Researcher: The target is a bacterial response regulatory domain-containing protein, of the family that typically relays signals by phosphorylation. Its sequence: MKRIIILNEDLETQMRMYLALSTRYKVEIAEDEAMLMRMIRRKKPRLIFLDGEYSGYAREGKSITKTVRKIKKKYNELHVIAVLNSHANKETNSDHVLYHPVNEKDVRDAVQSLLELSPLTF
The binder is a nanobody, numbered sequentially along the chain shown rather than by an antibody scheme. The starting design: QVQLVESGGGLVQPGGSLRLSCVDSRSISSGYFKNWYRQAPGKERELVAALSWDDLALYADSVKGRFTISRDNAKNTVYLQMRDLKPEDTAVYYCNLFNIGSSGSDPWGQGTQVTVSS

This is the structural model for those sequences.
């Protein structure tokens, strides 16, 4: 199974995302950025979720945009989905964006669009 | 090593009730949530219910109001109380445990068959 890692600190969001994905993907949750980066190096995931509400982004010089840039520079084939607040105006350079509150269908659809070959519609 | 054992399935008429049990030899602690999934023949496995270590419960829309997830920590057991059962609830039901911050989820158990037949 393809591996997905989720950086997220909110229990309900973690549960919803795990439950949406766990039947098709090997899902893991990173509690902080240091754990996330170790997991990426060691486990070679195909996709990660970065949550814009991650508390580590509140520190000066930190942001989800810088994290995406760092990851894509080193792991350019790794897909990145950013999960942002509904009114966020900041471009993240991620492969896809979801907005809080997440639901199971949108999570599944976003992952499928990036990891699964879909036939062209129309 | 660790084995999740589901039980309590059976044949029941529409409108009936069953209580499924999942026994796990591990102690319940923070950082886990316990789940019930089901798989009908020819269909993908789907979420039914989940319960966190601090009693946050989530349910699939198709079972809200009819199913209740609960636990008994003294018995290392998680339950799925199913009421008002319908033919579309027919499936093999599986429990699973997820550890937040670890590198993996547990393998699936053998499951327990629930058959709702008119």
Where does it sit?

Modeller: Mostly on a target helix running from L11 to L19, with S22 to R24 just beyond, the strand from K26 to I29, and M35 to K43 on another helix. In the starting model, the binder's CDR2 leans on the first helix, CDR3 reaches the strand, and framework residue E44 forms a salt bridge with the target's R24. Every structure here is computed, and so is every verdict on binding, which is scored from those models and not measured.

Researcher: The first mutant is F98H. F98, in CDR3, packs against the target's Y18 and I29. Is F98H a stronger binder than the starting design, or a weaker one?

Modeller: A weaker one, by prediction, so the start remains the best design so far. H98 has no reliable placement, so its contacts can't be read. Histidine is smaller and more polar than phenylalanine, which may cost packing.

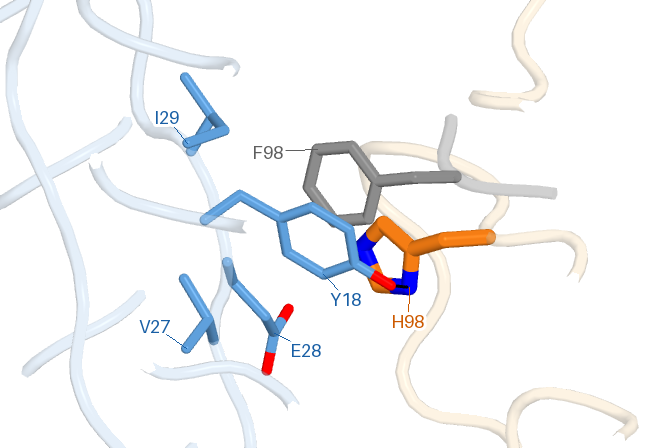
F98H in close-up, with the old side chain gray, the new one orange and the target's Y18, V27, E28 and I29 blue. Throughout, dashed lines are the polar contacts of just the one model drawn; some don't hold up in repeat predictions, and the text doesn't count them.

Researcher: Next, F98D together with I100V. I100, also in CDR3, packs on the target's Q14, I29 and E31. What's the likely effect?

Modeller: Likely a loss in predicted binding, and the start stays in front. Neither new residue is placed dependably, so the contacts don't explain the result, and the two replacements can't be separated.

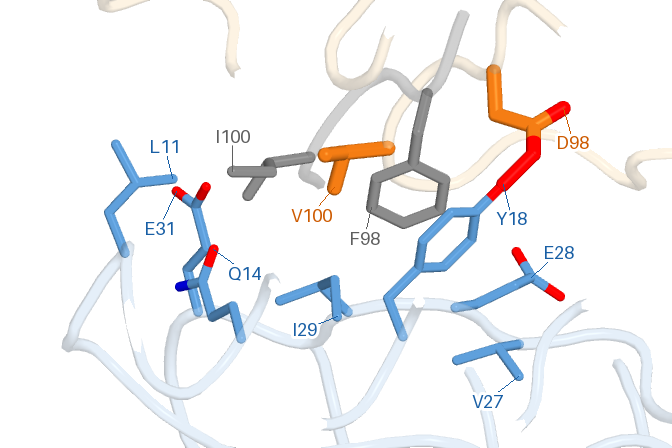
F98D and I100V, with target residues including Y18, I29 and E31.

Researcher: Now L56G, S103N and S105T. L56, in CDR2, packs on the target's L11, E12 and M15. In CDR3, S103 only grazes R3, K26, E28 and K43, and S105 grazes Y18. Verdict?

Modeller: Detrimental, the model expects; the start is kept. None of the three has a trustworthy pose. Glycine has no side chain to replace leucine's packing, a plausible cause, but the mutant doesn't isolate it.

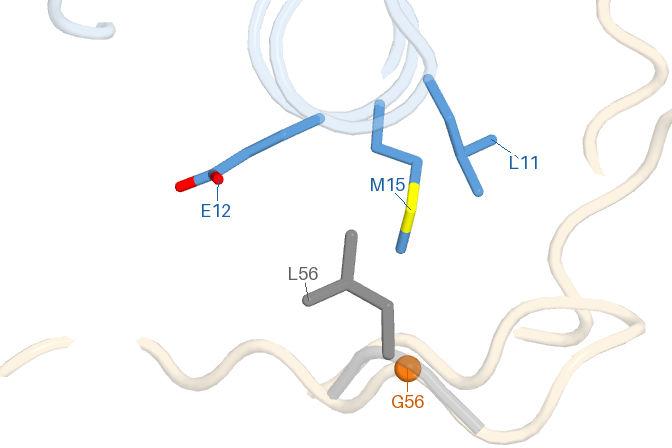
L56G laid onto the earlier design's pose, beside the target's L11, E12 and M15.

Researcher: G104Y comes alone. G104, in CDR3, has only a light touch on the target's K26. Stronger or weaker than the best design so far?

Modeller: Weaker, by prediction, so the start still leads. Y104 finds no lasting target contact. S103 gains packing on the target's E28, but S52 loses L11 and F98 loses I29. The bulky ring may disturb its neighbours.

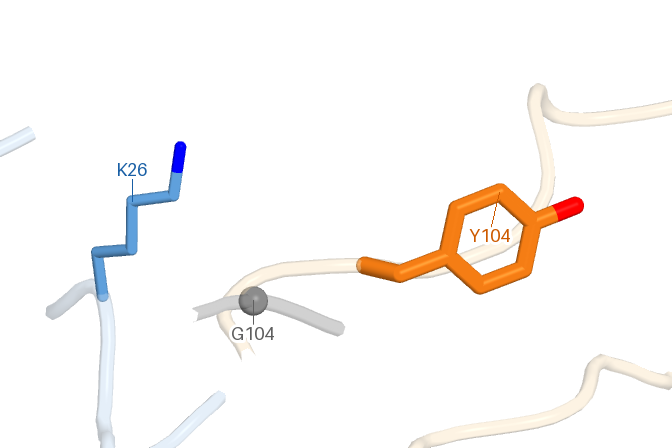
G104Y near the target's K26.

Researcher: Then G31F, L58M and G101T. G31, in CDR1, has no steady target contact. L58, in CDR2, packs on M15 and R16, and G101, in CDR3, shares a backbone-to-backbone hydrogen bond with I29. What's the likely effect?

Modeller: Likely a gain in predicted binding, making this the best design so far. M58 keeps M15 and R16 and adds the target's E12. F31 still touches nothing steadily, and T101 trades its bond for light brushes with E28, M35 and K43. Nearby, Y32 now hydrogen-bonds to Q14 and packs on I29, as does F33. Those added contacts may account for the gain, but no single replacement can be credited.

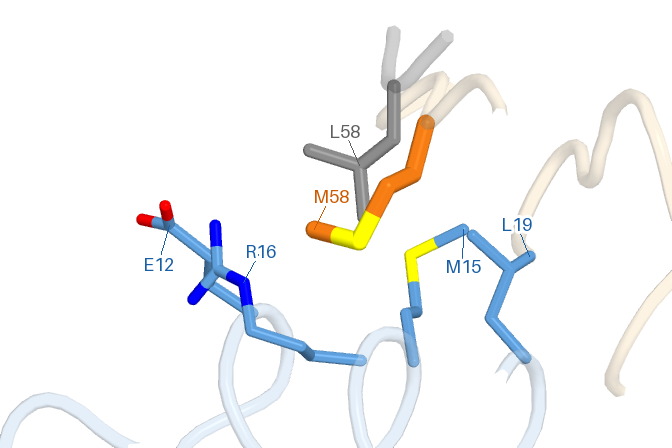
L58M with the target's E12, M15, R16 and L19.

Researcher: On that new background, S102G. S102, in CDR3, merely brushes the target's E28 and K43. Verdict?

Modeller: Neutral, as predicted, so the best design so far keeps S102. G102 brushes K26 and E28, while T101's backbone gains a hydrogen bond to K43. The serine side chain probably contributed little to begin with.

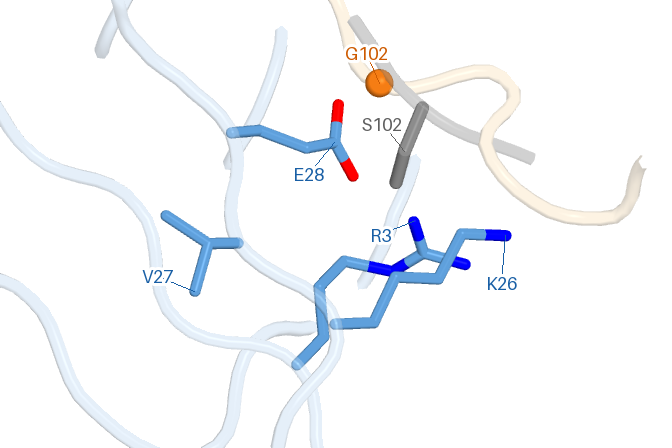
S102G with the target's R3, K26, V27 and E28.

Researcher: F98D returns, this time alone. F98 now packs on the target's Y18 and V27. Stronger binder or weaker?

Modeller: Stronger, and by a large margin in the prediction; D98 is carried forward. It packs on Y18, hydrogen-bonds to it and forms a salt bridge with K26. L47's backbone gains a hydrogen bond to T23, T101's backbone gains one to K43, and A50 packs on Y18. In exchange, F33 loses Q14, and Y37 loses S22 and T23. The likely driver is aspartate's negative charge meeting lysine's positive one. Why F98D fared badly earlier, beside I100V on the starting design, remains unclear.

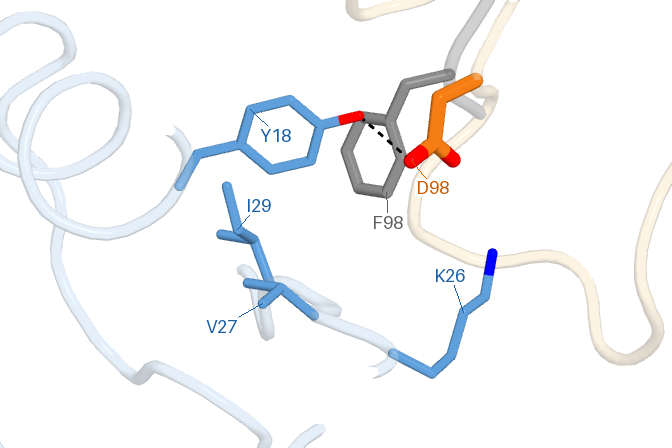
F98D with the target's Y18, K26, V27 and I29.

Researcher: L51H, in CDR2. L51 barely reaches the target's M15. What's the likely effect?

Modeller: Likely a loss in predicted binding, so L51 stays. H51 reaches M15 no better. F31 gains E31, F33 gains L11 and E44 gains T23, but Y32 loses its hydrogen bond to Q14, F33 loses I29 and A50 loses Y18. Swapping a greasy side chain for a polar one may unsettle these neighbours.

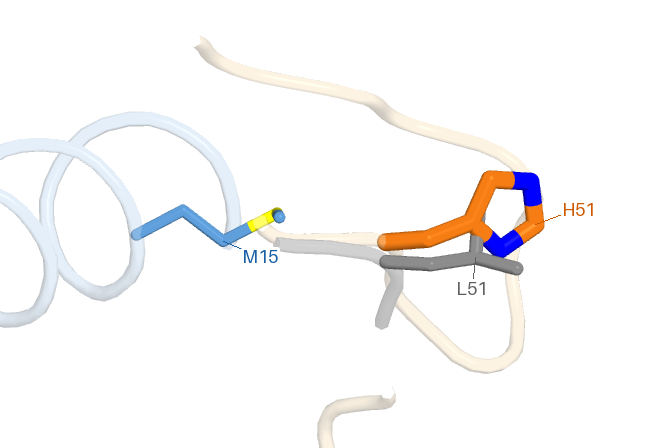
L51H beside the target's M15.

Researcher: S52D with D98N. S52, in CDR2, packs on the target's L11 and M15; D98 holds Y18 and K26 as just described. Verdict?

Modeller: Strongly detrimental, by prediction, and the best design so far stands. Neither residue is placed reliably. Asparagine has no charge to pair with K26, which may matter, though S52D could share the blame.

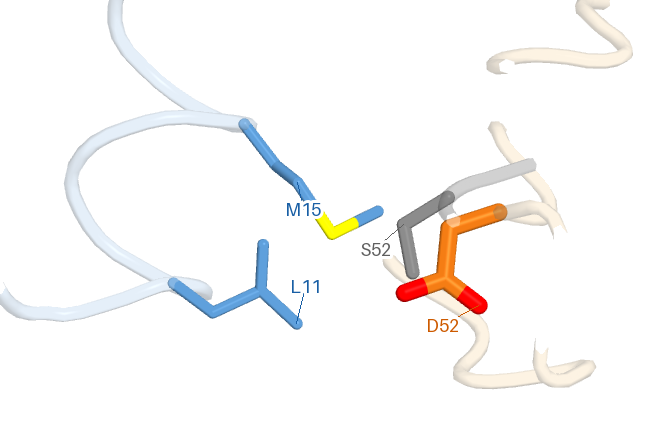
S52D beside the target's L11 and M15.

Researcher: M58Y alone. M58 packs on the target's E12, M15 and R16. Stronger or weaker?

Modeller: Much weaker, the model predicts, so M58 is retained. Y58 gives up all three contacts, packing on L19 and hydrogen-bonding to the target's E104 instead. Y32 gains a hydrogen bond to E31 and Y37 one to S22, but L47 loses Y18 and its backbone bond to T23, and A50 loses Y18. A rigid ring may fit poorly where flexible methionine settles.

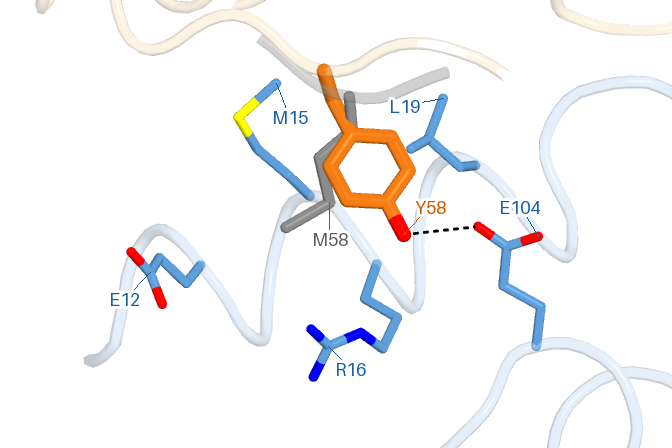
M58Y with the target's E12, M15, R16, L19 and E104.

Researcher: N35P, T101V and G104H. N35, in CDR1, packs on the target's Y18 and hydrogen-bonds to it. T101 packs on M35, with its backbone bonded to K43, and G104 brushes K26. What's the likely effect?

Modeller: Likely a large loss in predicted binding; all three are dropped. P35 and V101 have no steady target contact, and H104 just brushes K26. Y37 regains S22 and T23 and F33 gains Q14, but F33 loses I29, and L47 loses both Y18 and T23. Proline's side chain can't hydrogen-bond, so losing N35's link to Y18 may contribute, though the three aren't separated.

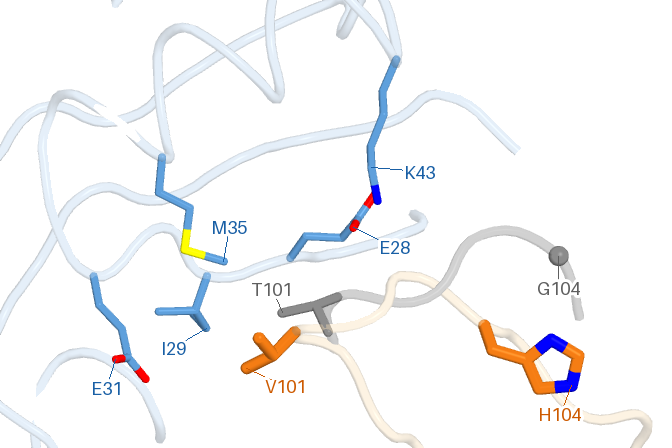
T101V and G104H, with target residues including E28, M35 and K43.

Researcher: S52V, D98N and I100Y. S52 still packs on L11 and M15, D98 still holds Y18 and K26, and I100 packs on I29. Verdict?

Modeller: Detrimental again, and heavily so in the prediction; nothing is carried forward. No new residue has a dependable pose. The missing charge at 98 is again a candidate, but position 52 changed here too.

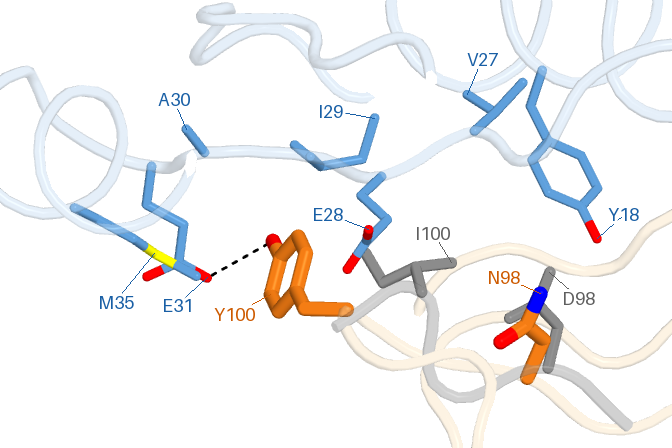
I100Y and D98N, with target residues including Y18, I29, E31 and M35.

Researcher: S52L, D98G and T101L, replacing the same S52 and D98 contacts along with T101's packing on M35 and backbone bond to K43. Stronger or weaker?

Modeller: Far weaker, by prediction, leaving the best design so far unchanged. The new residues can't be placed with confidence. Glycine offers no side chain to meet Y18 or K26, one possible cause among three replacements.

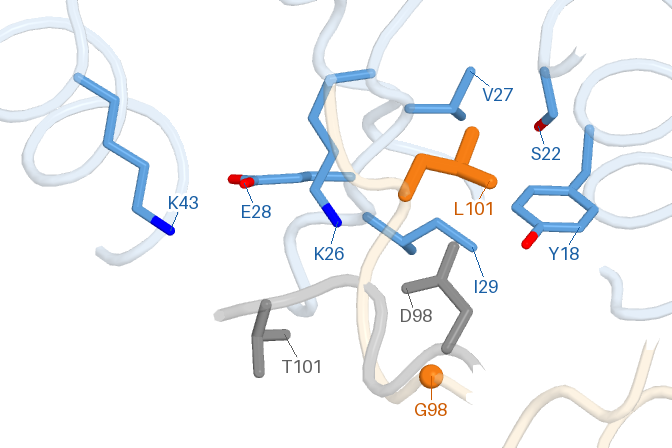
T101L and D98G laid onto the earlier design's pose, with target residues including Y18, K26 and K43.

Researcher: A57G, D98S and G104A. A57, in CDR2, only skims the target's M15; G104 skims K26, and D98 has its usual bonds to Y18 and K26. What's the likely effect?

Modeller: Likely a large loss in predicted binding, so D98 stays. S98 keeps the hydrogen bond to Y18 but loses the packing there and the salt bridge to K26. G57 still skims M15, and A104 touches nothing steadily. I100 gains E31 and M35, while F33 loses I29. Serine is uncharged and can't replace the salt bridge, a probable factor.

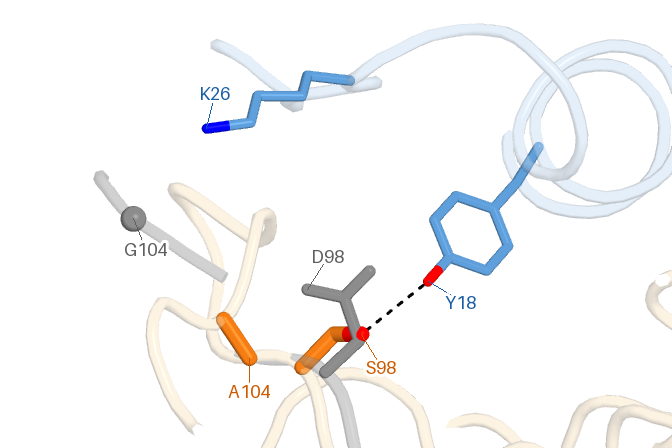
D98S and G104A with the target's Y18 and K26.

Researcher: S103E. S103 lightly touches the target's R3 and K43. Verdict?

Modeller: Neutral, by prediction, so S103 remains. E103 does form a salt bridge with the target's R42 and packs on K43. E44 also packs on T23, and S102's backbone bonds to K43, but A50 loses Y18. That lost packing may offset the new charge pairing.

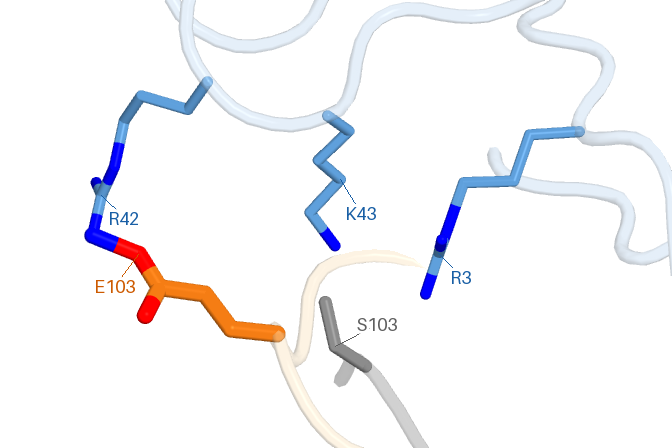
S103E with the target's R3, R42 and K43.

Researcher: A50M with I100V. A50, in CDR2, packs on the target's Y18, and I100 on I29. Stronger or weaker?

Modeller: Stronger, the prediction says, and the pair joins the best design so far. M50 packs on M15, Y18 and L19. V100 keeps I29 and adds a backbone-to-backbone hydrogen bond with it. Y32 packs on Q14 and Y37 bonds to S22, though M58 lets go of E12. Methionine's longer greasy side chain probably helps, but the credit is shared.

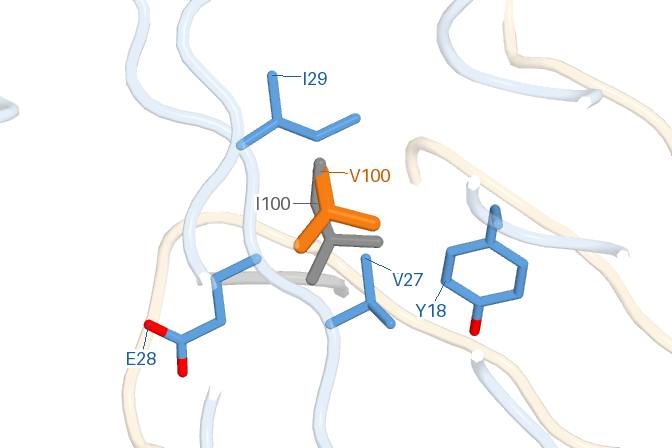
I100V with the target's Y18, V27, E28 and I29.

Researcher: Y32F and F33I, both in CDR1. Y32 hydrogen-bonds to the target's Q14 and packs on Q14 and I29; F33 packs on M15, Y18 and I29. What's the likely effect?

Modeller: Likely a large loss in predicted binding, so both originals stay. F32 packs on L11 and I29 but loses Q14, I33 keeps only Y18, and Y37 loses its bond to S22. Phenylalanine lacks tyrosine's hydroxyl, which fits the lost hydrogen bond, though F33I may matter as much.

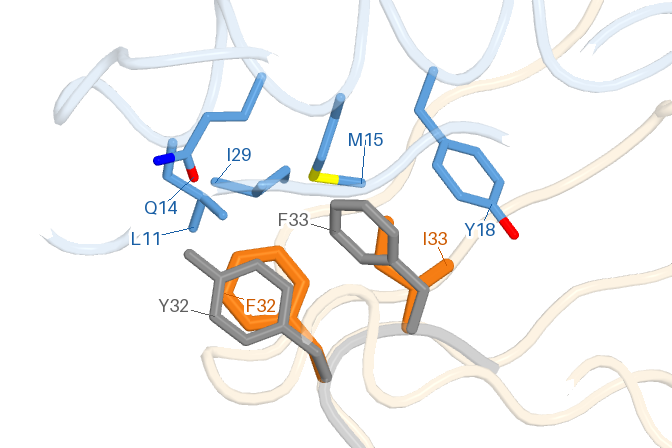
F33I and Y32F with the target's L11, Q14, M15, Y18 and I29.

Researcher: S102E. S102 brushes the target's E28 and K43. Verdict?

Modeller: Neutral, as predicted, and S102 is kept. E102 only brushes M35 and K43. The added charge forms no firm contact, which may be why little changes.

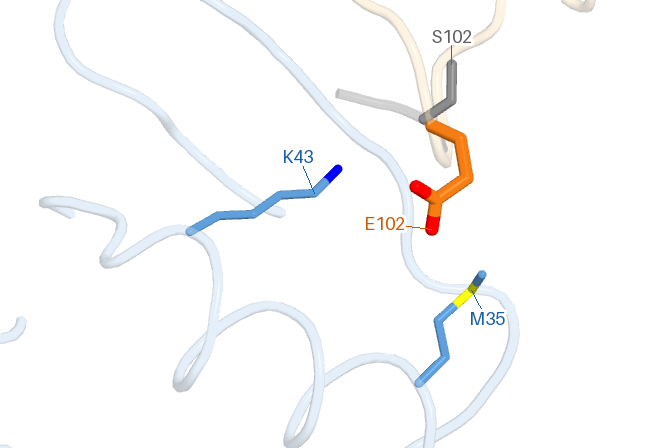
S102E with the target's M35 and K43.

Researcher: Which design finishes best?

Modeller: The one carrying G31F, A50M, L58M, F98D, I100V and G101T, predicted to bind far better than the start. Its sequence: QVQLVESGGGLVQPGGSLRLSCVDSRSISSFYFKNWYRQAPGKERELVAMLSWDDLAMYADSVKGRFTISRDNAKNTVYLQMRDLKPEDTAVYYCNLDNVTSSGSDPWGQGTQVTVSS

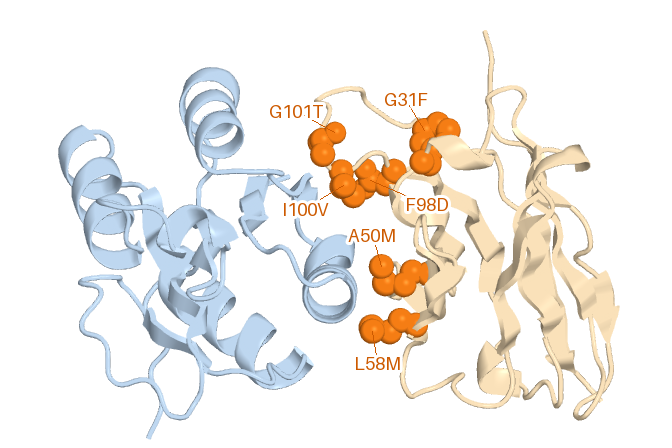
The whole final complex, target pale blue and binder pale orange, with side chains that differ from the start as orange spheres.

Researcher: So what does this target want from a binder?

Modeller: The predictions favor an acid at position 98, facing the target's K26 and Y18. Asparagine, glycine and serine there all came with large losses, though always in company, and aspartate's own benefit appeared only on the improved background.

Against the helix around M15 and L19, they favor greasy side chains in CDR2: L56, and methionine at 50 and 58. Tyrosine at 58 is the clearest thing to avoid; the case for M50 is shared with V100. S52 is best left alone, since aspartate, valine and leucine all appeared in losing combinations, and histidine at 51 is also disfavored.

In CDR1, keep Y32 for Q14, F33 for M15, Y18 and I29, and N35 for Y18, remembering that their replacements were tested only in groups. In CDR3, a small greasy residue at 100 suits I29, while tyrosine at 104 is disfavored. Positions 102 and 103 tolerate change but offer little predicted gain, even when a new salt bridge forms.